Nanobody design against enamine/imine deaminase

A glutamate on a helix of enamine/imine deaminase marked the site where the starting nanobody sat, amid charged side chains and a neighbouring hydrophobic patch. All structures and outcomes described here were predicted by computation, and none was checked in an experiment.

Target sequence: MSNRINISSGSEWEPKIGYSRAVRIGNQVAVSGTTAPGETLNDQTRAALDTIKAALEEAGASLGDVIRTRMYLRDMSQWEQAALAHGEVFGDIRPATTILEVSSLIDPALLIEIEADAVLS

Starting nanobody: QVQLVESGGGLVQAGDSLRLACAASGITSKNYNSGWFRQAPGKEREYIARILGSDGKTYYADSVKGRYTISRDNAKNTAYLQMNSLKPEDTANYYCAARVDSDYGFPGAETVYWGQGTQVTVSS

Folding the sequences together gives this model.
């Protein structure tokens, strides 16, 4: 009997580099680092969080189960755009959160990458 | 511009079947994933099923296994959800989703698009 579930995005990269959209073991879920297109940091943050929400749901979890987020920004001077979008989603949940500036993401058009961990009760 | 339009919802009796359709337009990638979610009044949105564009594999939530079947006609860019042996508990607004890989081609770069939903009501 196994309680491990690997949630696939269908991306060809999953088998090539050995990753999953999300992994659940028992009551714990880890969602891979997530980016999204969008014109502004606020737009990209909202879209990435929507993708994370869908992945949690596929694993049988919800945003209310999230205990940890990490936001990796290209430009810390814009941090409020990401923080306010995060706050609209997590205002009542208030996960443990980290915001960092990174030297690069894989493509210059990407302004943010977000990862999340969840624990179901 | 990506648009998803659901159809096929309605009012039915317990034990009936319905077939939902989700017509997608504006998607340039052949290998996008289709999925179905539902939300009953006062409840959180629930994942139902998905079909991968790359190889056609299907996945189902435990709550609907054996009763629901997802399929897709790639020529029409339309996903279907066949729902059999419907129960009053299946009453919900049903949403289709498309997970489209971005041009960046790396992990976590996909976008999820949503339809506006179609109502299914199952009376006892």
């Amino acid at each position: 009997m196994s309680n491990r579930i690997n949630i696939s995005s269908g991306s060809e990269w999953e088998p090539k580099i050995g990753y999953s959209r999300a992994v659940r073991i028992g009551n714990q879920v880890a969602v891979s680092g997530t980016t999204a297109p969008g014109e502004t940091l606020n737009d990209q943050t909202r879209a990435a969080l929507d993708t994370i929400k869908a992945a949690l749901e596929e694993a049988g979890a919800s945003l209310g189960d999230v205990i940890r987020t990490r936001m990796y920004l290209r430009d810390m001077s814009q941090w409020e755009q990401a923080a306010l979008a995060h706050g609209e989603v997590f205002g009542d949940i208030r996960p443990a959160t980290t915001i960092l500036e990174v030297s690069s993401l894989i493509d210059p058009a990407l302004l943010i990458e977000i990862e999340a961990d969840a624990v179901l009760s | 511009q990506v648009q998803l339009v659901e159809s096929g919802g309605g009012l039915v009796q317990a034990g009936d079947s319905l077939r939902l359709a989700c017509a997608a337009s504006g998607i340039t990638s052949k290998n996008y994933n289709s999925g179905w979610f539902r939300q009953a009044p006062g409840k959180e949105r629930e994942y139902i099923a998905r079909i991968l564009g790359s190889d056609g594999k299907t996945y189902y939530a435990d709550s609907v296994k054996g009763r629901y079947t997802i399929s897709r006609d790639n020529a029409k860019n339309t996903a279907y959800l066949q729902m059999n042996s419907l129960k009053p508990e299946d009453t919900a607004n049903y949403y289709c989703a498309a997970r489209v890989d971005s041009d960046y081609g790396f992990p976590g770069a996909e976008t999820v698009y949503w339809g506006q939903g179609t109502q299914v009501t199952v009376s006892s």

Residues are numbered sequentially along each chain, not by an antibody scheme. The glutamate, target E58, initially formed salt bridges with binder R50 in CDR2 and R99 in CDR3, while binder framework residues F37, R45 and Y47 lay against target E57. Binder Y104, F106 and P107, all in CDR3, covered the patch formed by target W13, I17, Y19, I106 and L110. Each variant was made from the baseline, meaning the best nanobody up to that point.

1. S to A at position 54, in CDR2, left predicted binding essentially unchanged. The serine only grazed target G10, and so did the alanine, which suggested that the hydroxyl contributed little here. Binder Y47 also lost its packing against target E57, at no evident cost. The starting design remained the baseline.

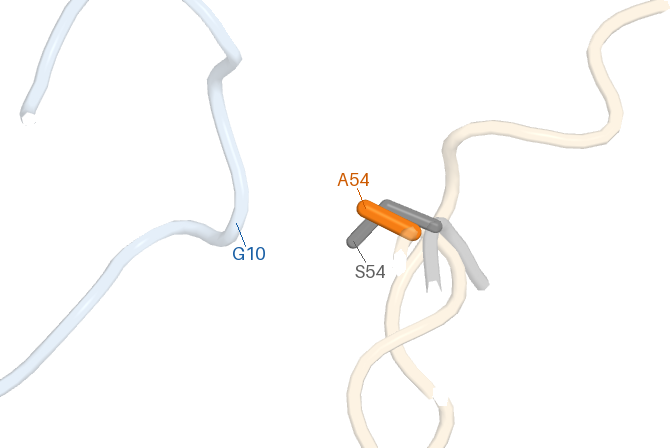
S to A at position 54 beside target G10, with the old side chain in gray, the new one in orange and the target in blue. Here and below, any dashes link polar atoms that lie close in one sampled model; some don't hold up in repeat predictions, and the text doesn't count them.

2. With R to K at position 50, in CDR2, computed binding went up sharply. The lysine kept the salt bridge to target E58, packed against that residue as well, and added a hydrogen bond to the backbone of target S8. Its compact charged tip probably fitted between these partners better than the broad guanidinium group of arginine. This variant became the baseline.

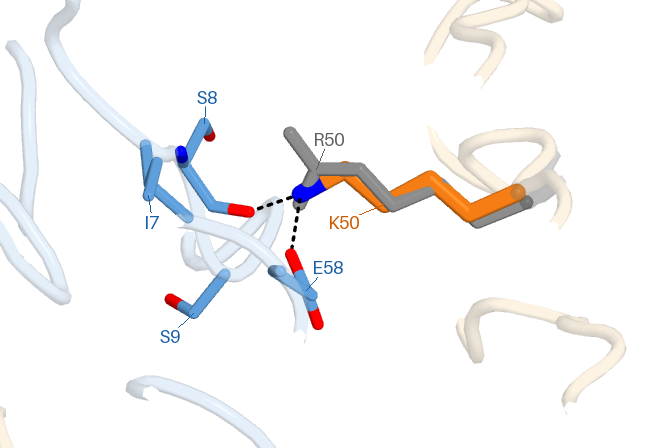
R to K at position 50, with target I7, S8, S9 and E58.

3. Combining S to L at position 54 with P to Y at position 107, in CDR3, reduced predicted binding. The leucine reached target E12, but where the proline had nestled against target W13, I17, Y19 and I106, the tyrosine met only Y19. Binder F106 gained packing on target W13 and I17 and lost it on D107, while binder R45 and R99 lost packing on target E57 and S9, respectively. Replacing the rigid proline may have rearranged the loop, although neither substitution was tried alone. Both were dropped.

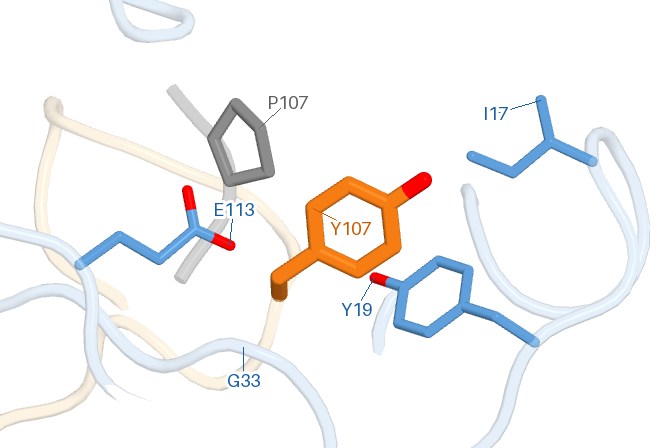
P to Y at position 107, with the old binder laid onto the new pose, near target I17, Y19, G33 and E113.

4. Computed binding went down with K to T at position 50. The short, neutral threonine hardly reached target E58, giving up the salt bridge, the packing and the hydrogen bond to the target S8 backbone. The position appeared to need reach and positive charge, and the lysine stayed.

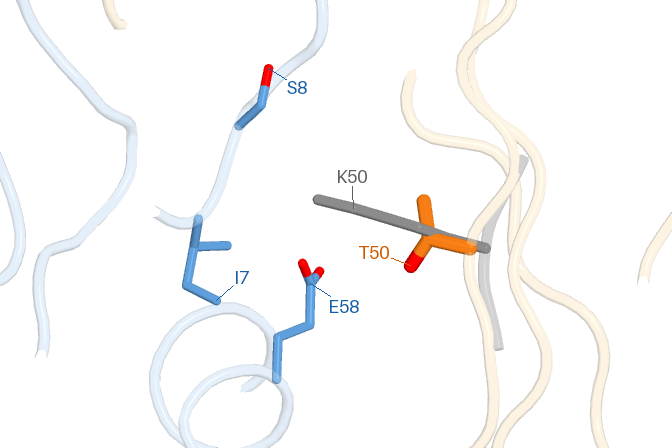
K to T at position 50, with target I7, S8 and E58.

5. K to R at position 50 together with E to Y at position 110, in CDR3, greatly reduced predicted binding. The variant could not be placed reliably on the target, so its contacts were unknown. In the baseline, binder E110 lay against target T51 and formed a salt bridge with target R21, which a neutral tyrosine could not replace. That loss may have compounded the return to arginine, and the pair was discarded.

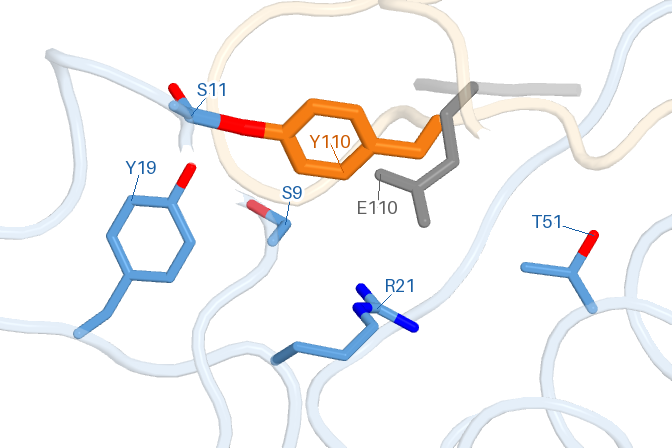
E to Y at position 110, with target S9, S11, Y19, R21 and T51.

6. L to Q at position 52, in CDR2, made no appreciable difference to predicted binding. The leucine had rested on target G10, whereas the glutamine hydrogen-bonded to target S8. A nonpolar contact seemed to have been traded for a polar one of similar worth, and the baseline kept its leucine.

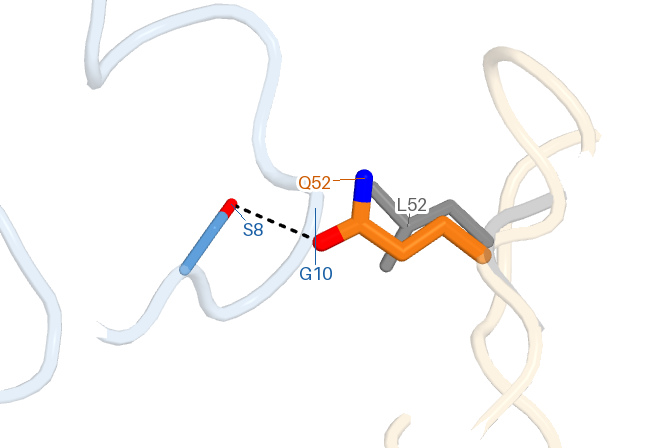
L to Q at position 52, with target S8 and G10.

7. After Y to W at position 104, in CDR3, computed binding stayed about level. The tyrosine had leaned on target D107, while the larger indole lay against target P37 and L110. This loop surface apparently accommodated either aromatic ring. The tyrosine was retained.

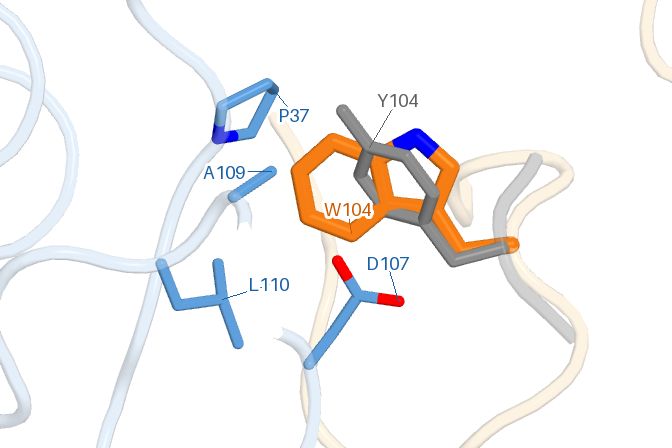
Y to W at position 104, with target P37, D107, A109 and L110.

8. T to L at position 111, in CDR3, reduced predicted binding. The threonine had only brushed target P37, and the leucine packed against it, so the contacts did not explain the decline. The polarity or branched shape of threonine may have suited the binder loop itself. The substitution was not kept.

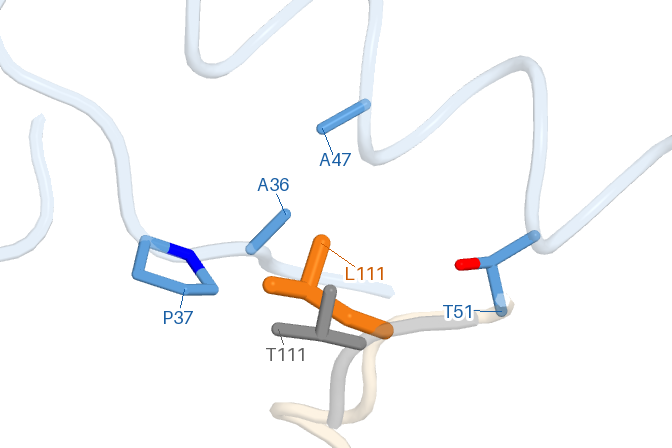
T to L at position 111, with target A36, P37, A47 and T51.

9. Predicted binding was much the same with G to S at position 105, in CDR3. Both the baseline glycine and the serine made only marginal contact with target W13. The loop seemed to have room for a small side chain without profiting from it, and the glycine remained.

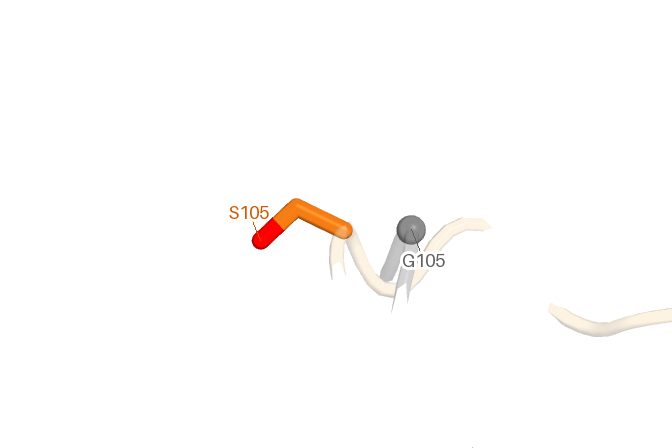
G to S at position 105, with no target residue near enough to be drawn.

10. R to Y at position 99, in CDR3, improved predicted binding. In the baseline, the arginine packed against target S9 and no longer had its original salt bridge to target E58. The tyrosine hydrogen-bonded to E58, plausibly supplying a donor without crowding another positive charge beside binder K50. Elsewhere, the backbone of binder E110 gained a hydrogen bond to target T51, and binder F106 lost its packing on target D107. The new baseline carried K50 and Y99.

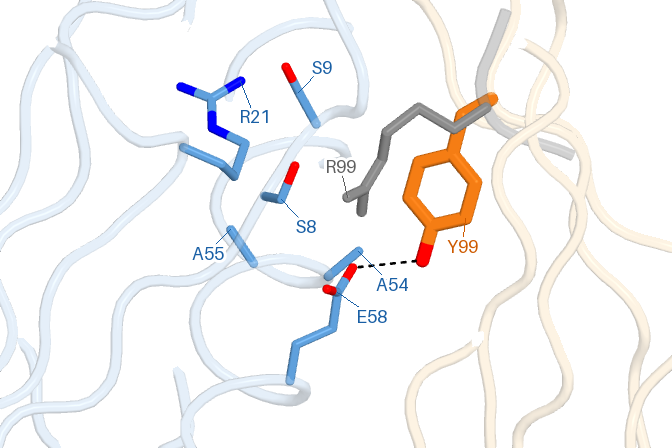
R to Y at position 99, with target S8, S9, R21, A54, A55 and E58.

11. S to Y at position 54 left computed binding about where it was. In this baseline the serine hydrogen-bonded to the backbone of target G10, and the tyrosine exchanged that bond for packing against target E12. The two interactions may have been of similar value. The serine stayed.

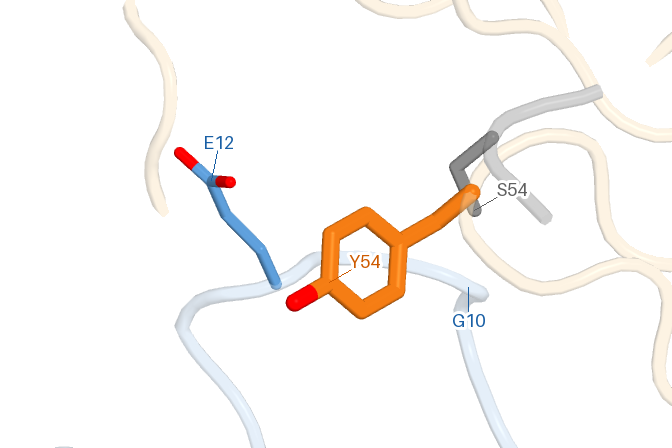
S to Y at position 54, with target G10 and E12.

12. With K to G at position 50, computed binding went down steeply, and no dependable arrangement of the complex emerged. Glycine had no side chain to stand in for the lysine's links to target E58 and the S8 backbone, and it may also have loosened the local fold. The baseline was kept.

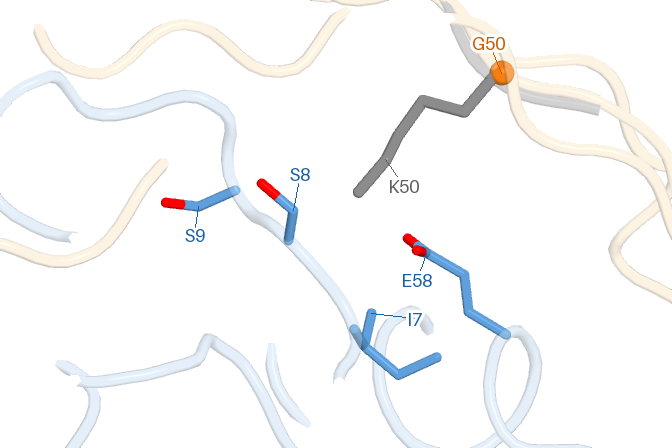
K to G at position 50, with the variant laid onto the earlier design's pose, near target I7, S8, S9 and E58.

13. K to R at position 50, paired with A to S at position 109 in CDR3, reduced predicted binding. The arginine reproduced the lysine's contacts with target S8 and E58, and the serine hydrogen-bonded to target T35, which the alanine had only skimmed. These contacts did not account for the result. It agreed with the earlier preference for lysine, though the two effects were not separated here. Neither substitution entered the baseline.

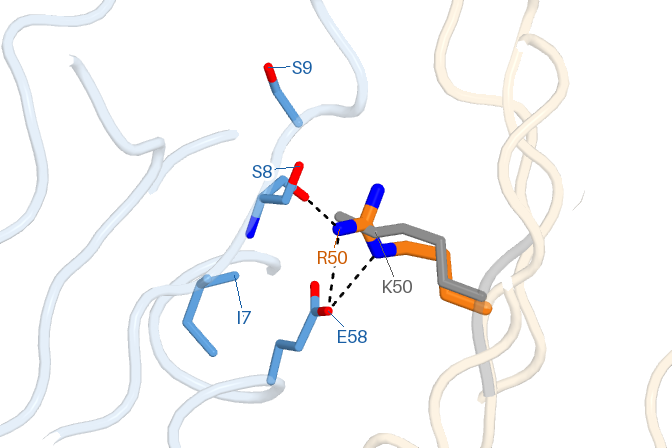
K to R at position 50, with target I7, S8, S9 and E58.

14. L to S at position 52 and Y to H at position 104 together reduced predicted binding severely, leaving no trustworthy model of the complex. In the baseline, the leucine covered target G10 and the tyrosine lay across target D107, A109 and L110. Smaller, more polar residues may have weakened both areas, but the share of each was unknown. The variant was set aside.

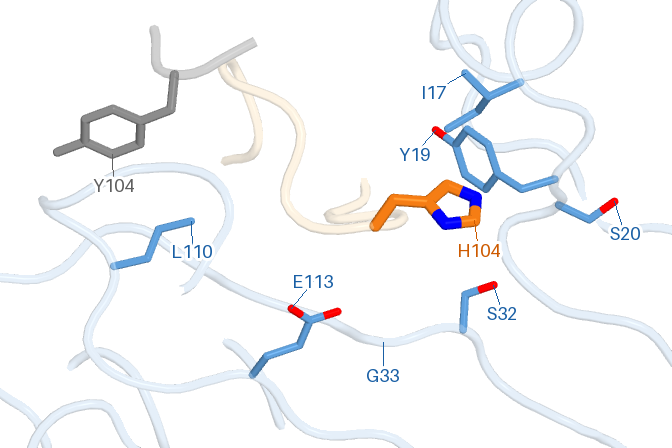
Y to H at position 104, with the variant laid onto the earlier design's pose, among target residues including I17, Y19, L110 and E113.

15. Y to G at position 104 with T to F at position 111 sent computed binding far down, and the nanobody's placement became uncertain. Glycine removed the ring that had covered target D107, A109 and L110, while phenylalanine added bulk where threonine had lightly touched target A36, P37 and T51. Either change could have been responsible, and neither was carried forward.

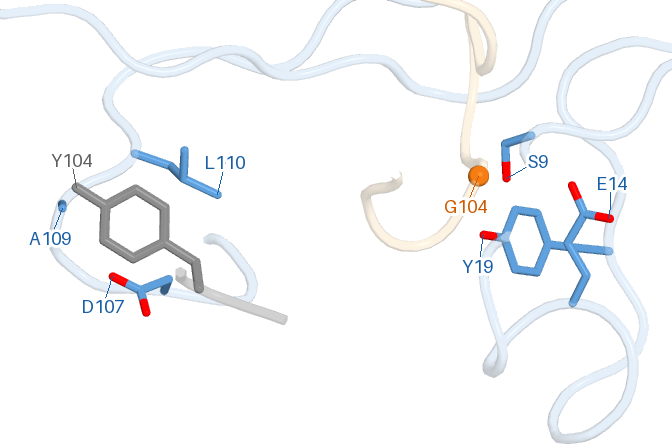
Y to G at position 104, with the variant laid onto the earlier design's pose, among target residues including Y19, D107, A109 and L110.

16. F to Y at position 106, in CDR3, together with A to S at position 109 improved predicted binding. The tyrosine preserved the ring's contact with target I106 and added packing and a hydrogen bond to target D107. The serine only grazed target T35 and P37, while the backbone of binder G108 gained a hydrogen bond to target Y19. A hydroxyl-bearing ring plausibly suited an isoleucine next to an aspartate, but neither substitution was isolated. Both joined the baseline.

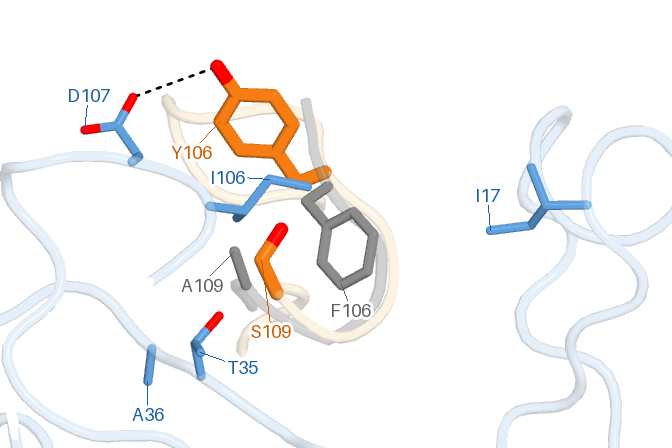
F to Y at position 106 and A to S at position 109, with target I17, T35, A36, I106 and D107.

The best design overall was variant 16, which carried R to K at position 50, R to Y at position 99, F to Y at position 106 and A to S at position 109. Its predicted binding was greatly improved over the start, and its interface was modelled with confidence.

Final nanobody: QVQLVESGGGLVQAGDSLRLACAASGITSKNYNSGWFRQAPGKEREYIAKILGSDGKTYYADSVKGRYTISRDNAKNTAYLQMNSLKPEDTANYYCAAYVDSDYGYPGSETVYWGQGTQVTVSS

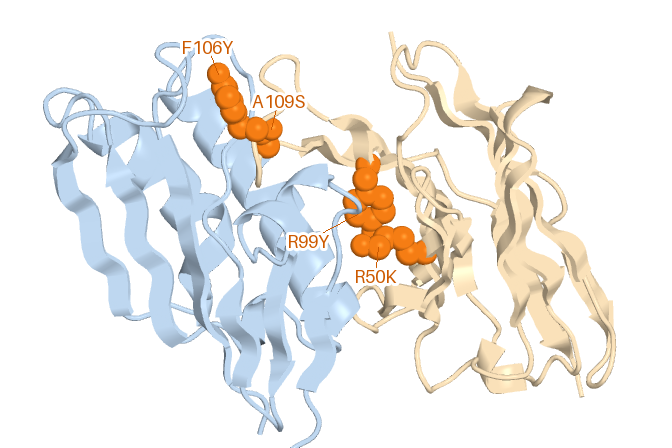
The whole final complex, with the target in pale blue, the binder in pale orange and the side chains that differ from the start as orange spheres.

Against this target, the predictions favored a lysine at binder position 50, linking target E58 to the S8 backbone, and a tyrosine at 99, hydrogen-bonding to the same glutamate. Along CDR3 they favored a large aromatic at 104 and, as a pair, tyrosine at 106 with serine at 109. The favored design also kept binder P107 on target W13, I17 and Y19, binder E110 opposite target R21, and the unvaried framework contacts around target E57. Single substitutions at binder positions 52, 54 and 105 were tolerated without gain. The predictions argued against arginine, threonine or glycine at 50 and leucine at 111. On the weaker evidence of paired substitutions, they also discouraged shrinking the side chain at 104 or replacing binder P107 or E110 with tyrosine.